User: Here are a target, a macroglobulin domain-containing protein from a Thermoplasmata archaeon, and a starting antibody Fv. How does the design sit?

Target: MSEEKQVWHKGETYGRRITIEDDSENKVDPASLTITIKKPNGETETTLSLSDLEKEETGVYKMKWKIPEDAASGLWTFTVKATLNTGEIGIEEFYLTL

Starting design: VH: QVQLQQSGPEDVKPGASVKISCKASGYDFEDYAYMINWVKQSPGKGLEWLAHIQVDGYALYNPSLKSRATLTVDKSSSTVYLELRSLTSEDSSVYYCARMFVYGDDKRLDYWGQGTTVTVSS VL: DIVMTQTPSSLPVSLGDQASISCRSSQSLRKLFKKNKLEWYLQKPGQSPKLLIYKASKRFSGVPDRFSGSGSGTDFTLKISRVEAEDLGIYYCFQNTVTSYTFGAGTKLELK

The predicted pose of the binder on its target:
Amino acid sequence: MSEEKQVWHKGETYGRRITIEDDSENKVDPASLTITIKKPNGETETTLSLSDLEKEETGVYKMKWKIPEDAASGLWTFTVKATLNTGEIGIEEFYLTL
Amino acid sequence: QVQLQQSGPEDVKPGASVKISCKASGYDFEDYAYMINWVKQSPGKGLEWLAHIQVDGYALYNPSLKSRATLTVDKSSSTVYLELRSLTSEDSSVYYCARMFVYGDDKRLDYWGQGTTVTVSS
Amino acid sequence: DIVMTQTPSSLPVSLGDQASISCRSSQSLRKLFKKNKLEWYLQKPGQSPKLLIYKASKRFSGVPDRFSGSGSGTDFTLKISRVEAEDLGIYYCFQNTVTSYTFGAGTKLELK
């Protein structure tokens, strides 16, 4: 797994692929999904929903988010919450530094 | 070589406060992908994560601290401080600072300080 | 909170033995996403903890290849193919998911 840091600049479009799997490692579409984007100070910048993502195939979605021109420097946190039609919930985080 | 150098042992009475330092070297202290965490090690209870702080001063605390802790950063000296207030005998422990790398889906405590022993005795 | 249960609490060995240490989480660390945020640390006598393994199976820089991590979901294992004297100490597993950060209680690797 890569730990190589890619440099991103304010105003660029940040992209990230999200894959959702059930317990048998089968890709599945969630009933709902949100991505909460938090500033370095912990305040929410925005929340994306499943309809804001580009579906590539079953269970695989592309997030694209234009980094605000006035974005604060520091650690940005993306919290993904997926809910299956069974009611099962998964939560994951990924990080971007500006 | 990454190093985290902590301040020396503290021997204090119940109700007092302590301030422990963690001086970082061997990496870019102001790189936002790194933050300093604090971990408590008490006899018989193992390790407990306490808090982390970003280089610009944004901190997150374990609720178990019950608002008794404050983390601060001094960029000019590449030093992070943990202040613990209203100490009781349950706070007698070794306190470690540790560097966390955070980028993409990576998050890990990769380098640790030598530890600071705090003894709270009546 | 996610409770991390390590077994055994103490593991007596002879130098050269294989050793296997188990860590079980109370909730899946994969949970709909293929990200097992599970780390292994070694604390040698009189020293601070040192990172061995992250993401369940990735060796940290400088860690000998006799250390390997495996597992997914709730069940994780650290293996040492041939124990050396420098490997003695207490091994901790650690999970760092969004909901909490918790350590296991530790496994002491010690000579018979």

Expert: The structures and the effects of each swap are inferred from computation, not measured. Numbering is sequential along each chain; binder residues are marked heavy or light, and the rest are the target's.

The heavy CDR-H3 loop lies against a target strand, where heavy G104 pairs backbones with Y95 and heavy V102 touches L75 and Y95. Heavy Y32 rests on S73, G74 and T97, while heavy D31 forms a salt bridge with K5. In CDR-L1, light L32 and F33 cover a stretch of strands that includes V80, A82, G90 and I91. This design is the first template.

User: What does heavy A33S/L60K do?

Expert: It is computed to be favorable and becomes the template. In CDR-H1, heavy A33 only grazes target K5 and T97, whereas serine's hydroxyl hydrogen-bonds to both. Heavy 60 makes no lasting contact as either residue. Serine is therefore the likelier contributor, though the swaps are not separated.

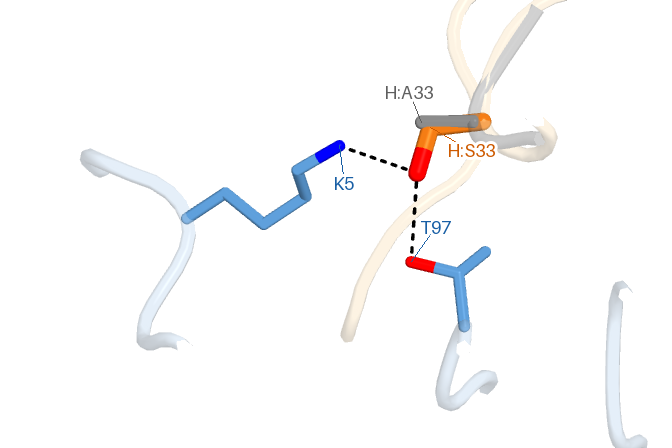
Heavy A33S beside target K5 and T97, with the old side chain gray, the new one orange and target residues blue. These views use one predicted model apiece and draw its polar contacts as dashes; some don't hold up in repeat predictions, and the text doesn't count them.

User: And heavy M35L?

Expert: This swap is predicted to boost binding and is carried forward. The methionine in CDR-H1 hardly reaches target L75, but leucine packs against it. A branched, less flexible side chain plausibly fits this hydrophobic spot better. Heavy Q54 also gains a hydrogen bond to the P40 backbone.

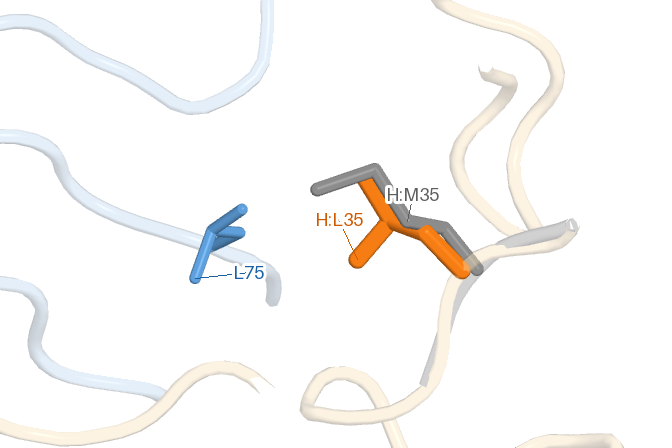
Heavy M35L next to target L75.

User: How does light L32S fare?

Expert: It underperforms in silico, so the template stands. Serine keeps the backbone hydrogen bond with target E21 but gives up leucine's packing on A82, L84, E88, I89 and G90. It is probably too small and polar to cover that surface.

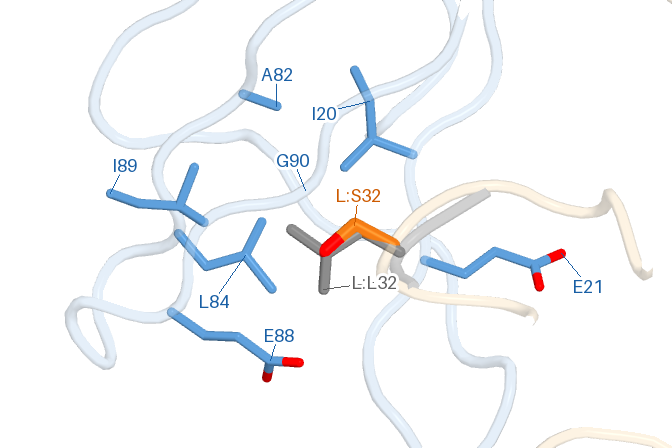
Light L32S with target E21, A82, L84, I89 and G90.

User: What about heavy Y32M/S33D/V102L/G104S?

Expert: The predicted effect is strongly negative, and the set is dropped. Heavy M32 retains only G74 of tyrosine's three partners. Heavy D33 forms a salt bridge with K5, heavy L102 still touches L75 and Y95, and heavy S104 adds a hydrogen bond to R16. The new polar contacts do not rescue the design, and no single swap can take the blame.

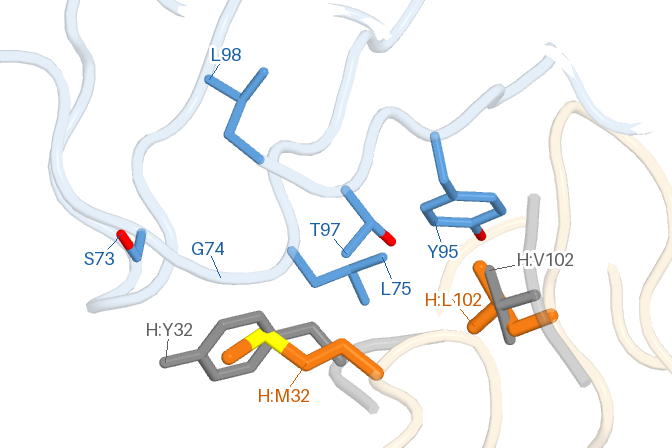
Heavy Y32M/V102L near target S73, G74, L75, Y95 and T97.

User: Next is heavy Y32G/D105G with light F33Y/Y54R.

Expert: The combination is computed to be highly unfavorable and is discarded. Heavy G32 lacks the ring that lay on S73, G74 and T97, and heavy G105 loses a salt bridge to R16. Light Y33 keeps only E92, leaving I20, V80, G90 and I91, while light R54 in the framework loses a hydrogen bond to S2. With both chains shedding contacts, the cost may be shared.

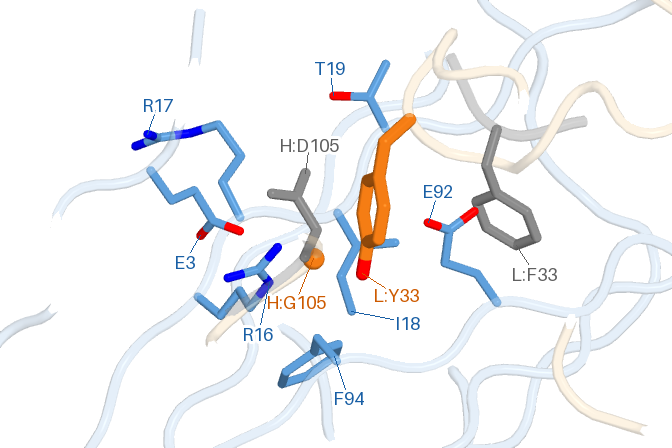
Light F33Y and heavy D105G with target E3, R16, I18 and E92.

User: What happens with heavy D106E and light N96D?

Expert: They are predicted to be neutral, leaving the template unchanged. In CDR-H3, heavy D106 touches S2 and hydrogen-bonds to the E3 backbone. Glutamate instead leans on E3, bringing like charges close, at no apparent net cost. Light 96 has no stable target contact either way.

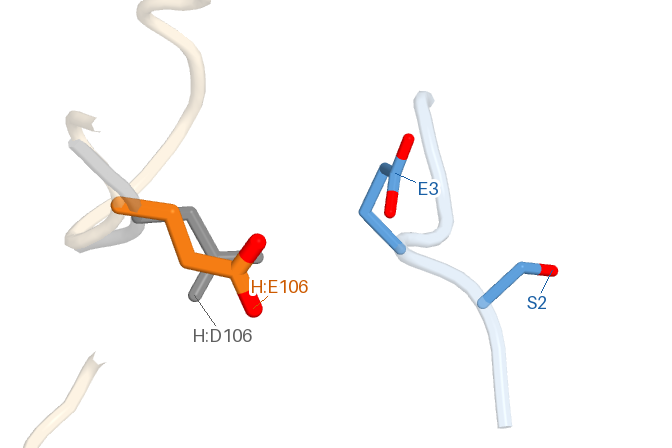
Heavy D106E beside target S2 and E3.

User: And heavy D105S?

Expert: It performs on par with the template in silico and is not adopted. Serine preserves the backbone hydrogen bond to target E3 and removes both the salt bridge with R16 and this residue's repulsion from E3. Those two losses may roughly cancel.

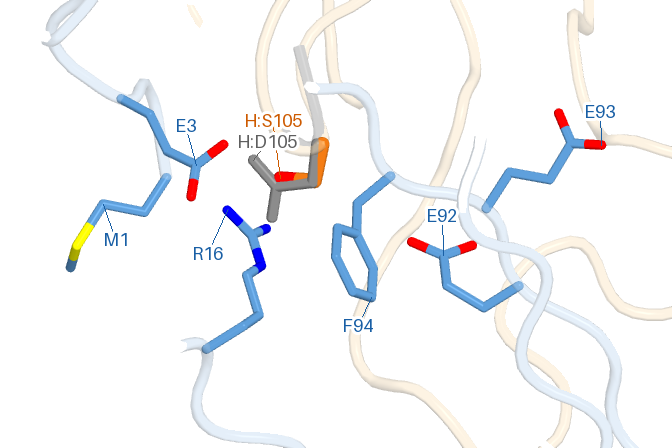
Heavy D105S with target E3 and R16.

User: What if the swaps are combined as heavy D105S/D106E?

Expert: The predicted effect is again neutral, so the template stays. Heavy S105 gives up R16 but adds a hydrogen bond to E3, and heavy E106 touches S2 and E3 while keeping the bond to the E3 backbone. This part of the loop seems to tolerate several polar arrangements.

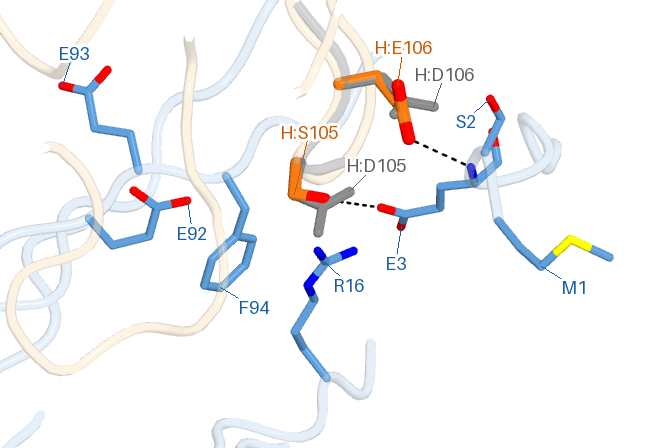
Heavy D105S/D106E around target S2, E3 and R16.

User: How about heavy G104K with light L32T?

Expert: This pair is predicted to diminish binding sharply and is set aside. Heavy K104 still pairs with the Y95 backbone but lies against R16, another positive side chain. Light T32 loses leucine's packing and the E21 backbone bond, merely brushing T19 and I20. That echoes the packing lost with light L32S, though the lysine may add its own cost.

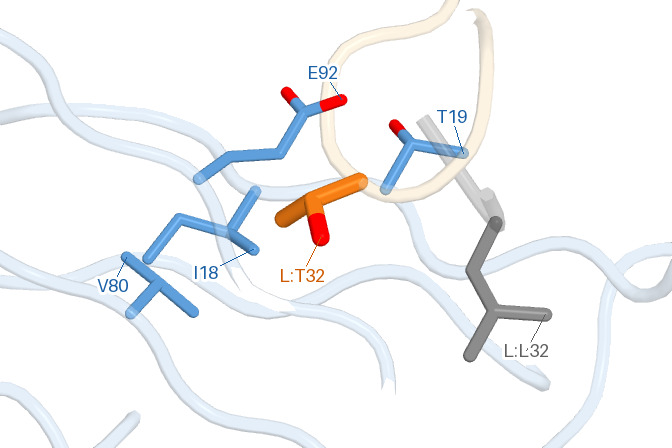
Light L32T with target I18, T19, V80 and E92, the old binder laid onto the new pose.

User: What does light F33Y do alone?

Expert: It is predicted to be deleterious and is not kept. Phenylalanine packs on target I20, V80, G90, I91 and E92, but tyrosine holds only E92. Light L32 also shifts toward V80 and off L84, E88 and I89. The added hydroxyl presumably fits poorly in this largely nonpolar site, disturbing both residues.

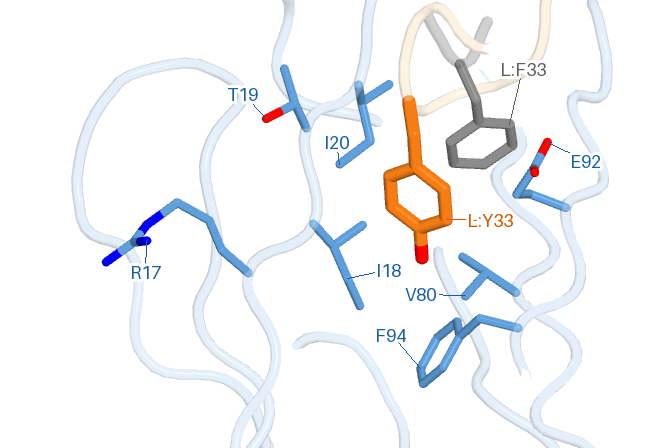
Light F33Y among target I18, I20, V80 and E92.

User: And heavy V102R?

Expert: It underperforms badly in silico, and valine stays. Arginine keeps target Y95 but loses L75. Heavy L35 comes off L75 too, and heavy Y32 leaves S73 and T97. A long, charged side chain appears to disrupt the hydrophobic cluster that compact valine supports.

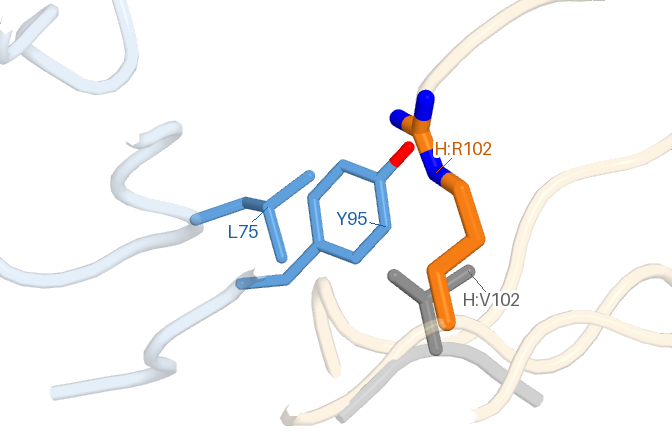
Heavy V102R beside target L75 and Y95.

User: What comes of heavy Y58V with light F33Y?

Expert: The predicted effect is strongly negative, so neither is retained. Light Y33 again leaves the nonpolar site, now only skimming T19, E21 and E92. In CDR-H2, heavy V58 touches P40 and N41 just as tyrosine does. The drop is larger than with light F33Y alone, suggesting that the heavy ring matters, although its contacts do not show why.

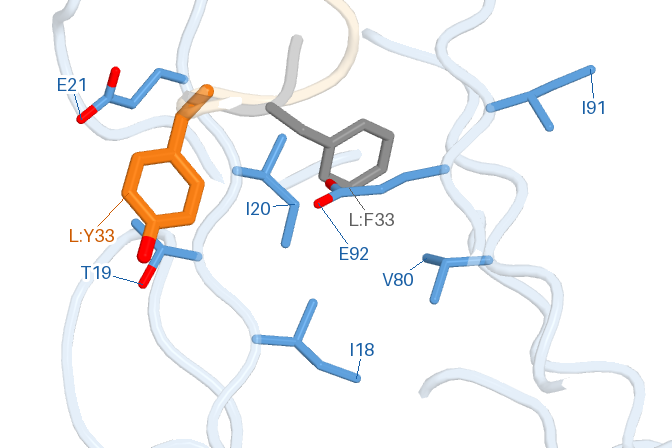
Light F33Y with target T19, I20, E21, V80 and E92.

User: How does heavy D105E with light K34N compare?

Expert: It is computed to make little difference, and the template holds. Heavy E105 maintains the R16 salt bridge and the backbone bond to E3. Light N34 largely withdraws from E21, which lysine rests against, so that contact looks dispensable in this pairing.

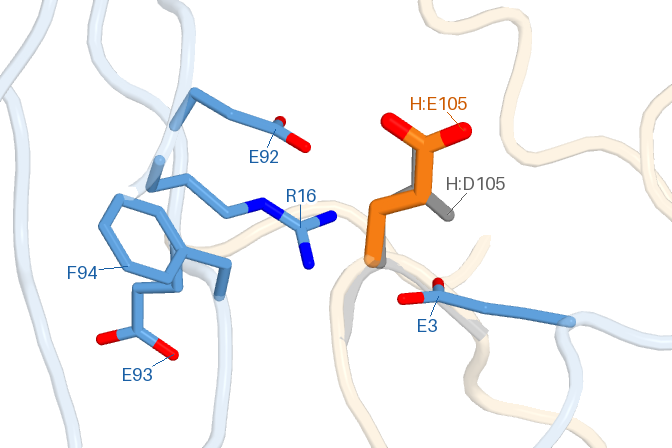
Heavy D105E near target E3 and R16.

User: What about heavy Y103N with light L32Y?

Expert: Together they are computed to be unfavorable and are dropped. In CDR-H3, heavy Y103 packs on E3, K5 and L96 and hydrogen-bonds to W8 and the Q6 backbone; asparagine keeps only K5. Light Y32 preserves most of leucine's contacts and adds a hydrogen bond to E88. The lost heavy ring is the more obvious suspect, but it is not tested alone.

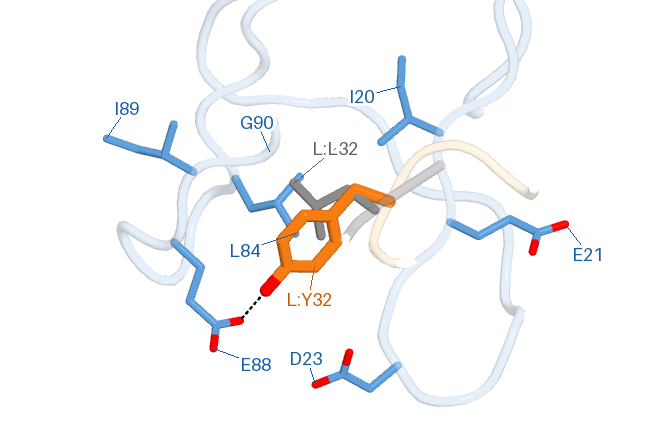
Light L32Y with target E21, L84, E88, I89 and G90.

User: And light V98F?

Expert: This swap is predicted to be neutral and is not taken up. In CDR-L3, valine touches target I91, E92 and E93, while phenylalanine touches only E93. The contacts do not explain why that costs nothing, but extra bulk brings no evident gain.

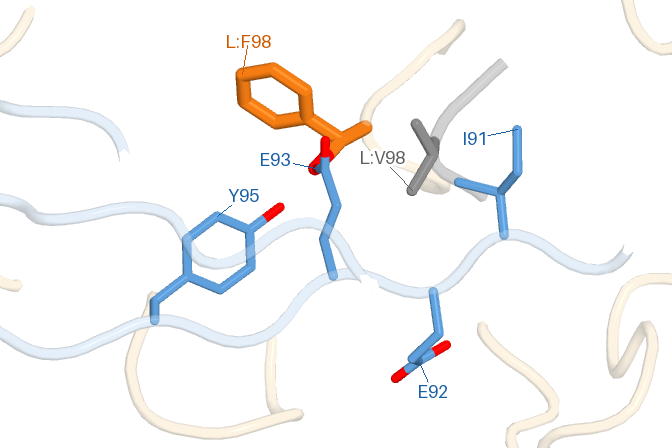
Light V98F beside target I91, E92 and E93.

User: What does heavy S33D do by itself?

Expert: It is predicted to diminish binding, so serine remains. Aspartate forms a salt bridge with target K5 and keeps a hydrogen bond to T97, yet heavy D106 loses its hold on S2 and E3. Stripping water from a carboxylate may cost more than the bridge returns, especially as heavy D31 already pairs with K5 in the starting design.

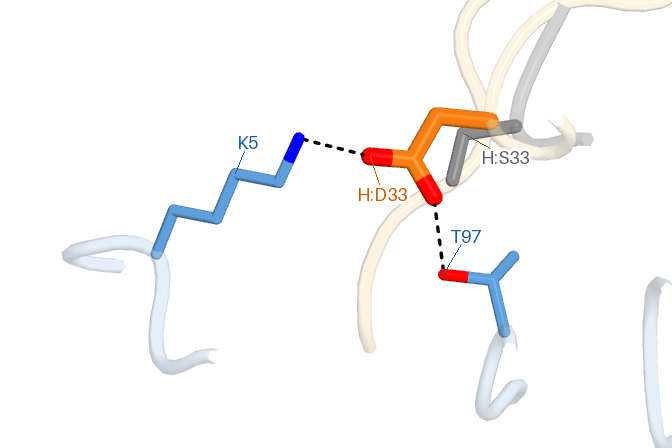
Heavy S33D with target K5 and T97.

User: How does light K31S/K34G fare?

Expert: It underperforms in silico and is left behind. Light 31 moves from the fringe of G90 and I91 onto E92, and light G34 scarcely meets E21. Light L32 loses E88, and light F33 loses G90. Glycine may loosen the loop, or removing two positive charges may hurt near acidic residues; this step cannot distinguish the two.

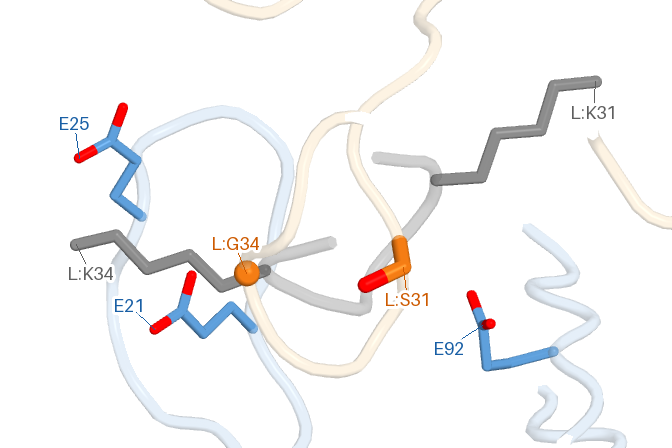
Light K31S/K34G near target E21, E25 and E92.

User: What about heavy Y32N/D105S/D106E with light K58N?

Expert: The set is predicted to be beneficial and becomes the template. Heavy N32 keeps G74 and replaces tyrosine's other contacts with a hydrogen bond to the L98 backbone. Heavy S33 gains packing on T97, and heavy Q54 bonds to the L75 backbone. Heavy S105 and E106 engage E3, while light N58 in CDR-L2 lets go of M1. Since heavy D105S/D106E is neutral alone, the gain may come from heavy Y32N, light K58N or the combination.

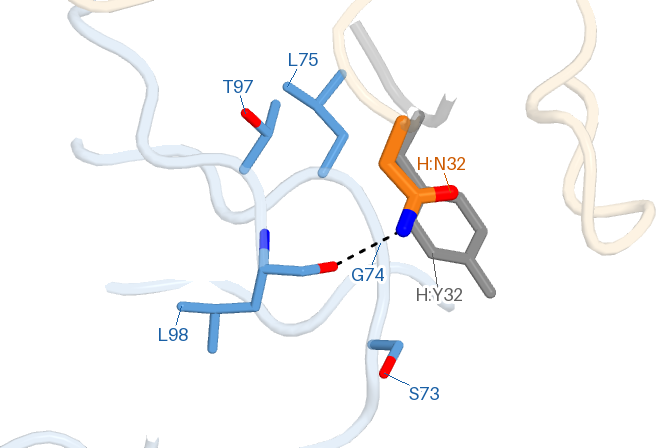
Heavy Y32N among target S73, G74, L75, T97 and L98.

User: Which design is best overall, and what does this target want?

Expert: The best carries heavy Y32N/A33S/M35L/L60K/D105S/D106E and light K58N. It far outperforms the start in silico, with a confidently predicted interface.

Final design: VH: QVQLQQSGPEDVKPGASVKISCKASGYDFEDNSYLINWVKQSPGKGLEWLAHIQVDGYAKYNPSLKSRATLTVDKSSSTVYLELRSLTSEDSSVYYCARMFVYGSEKRLDYWGQGTTVTVSS VL: DIVMTQTPSSLPVSLGDQASISCRSSQSLRKLFKKNKLEWYLQKPGQSPKLLIYKASNRFSGVPDRFSGSGSGTDFTLKISRVEAEDLGIYYCFQNTVTSYTFGAGTKLELK

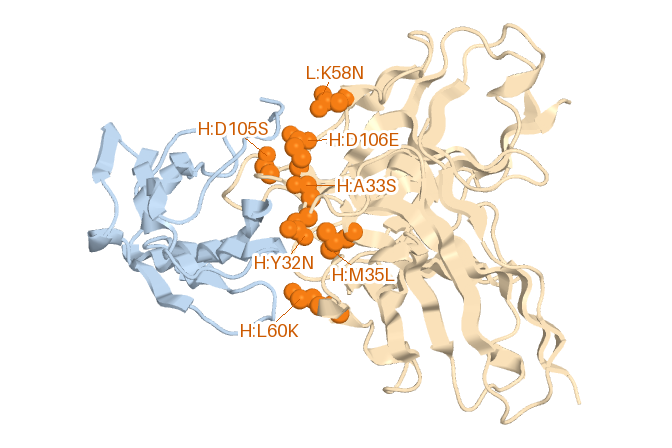
The final complex, with the target pale blue, the binder pale orange and side chains that differ from the start as orange spheres.

The predictions favor two hydrophobic anchors. Light L32 and F33 cover the surface around target V80, A82, L84 and I91, while heavy L35 and V102 meet L75, with the valine also on Y95. Beside them, the predictions favor small, uncharged hydrogen-bonding groups: serine at heavy 33 for K5 and T97 and, less certainly, asparagine at heavy 32 for the L98 backbone. Heavy Y58, Y103 and G104 look worth keeping, though they are changed only alongside other swaps. Heavy 105 and 106 tolerate the polar alternatives tried.

The predictions disfavor a small polar residue at light 32, tyrosine at light 33, arginine at heavy 102 and aspartate at heavy 33. Here, preserving close nonpolar packing is expected to serve binding better than adding a salt bridge.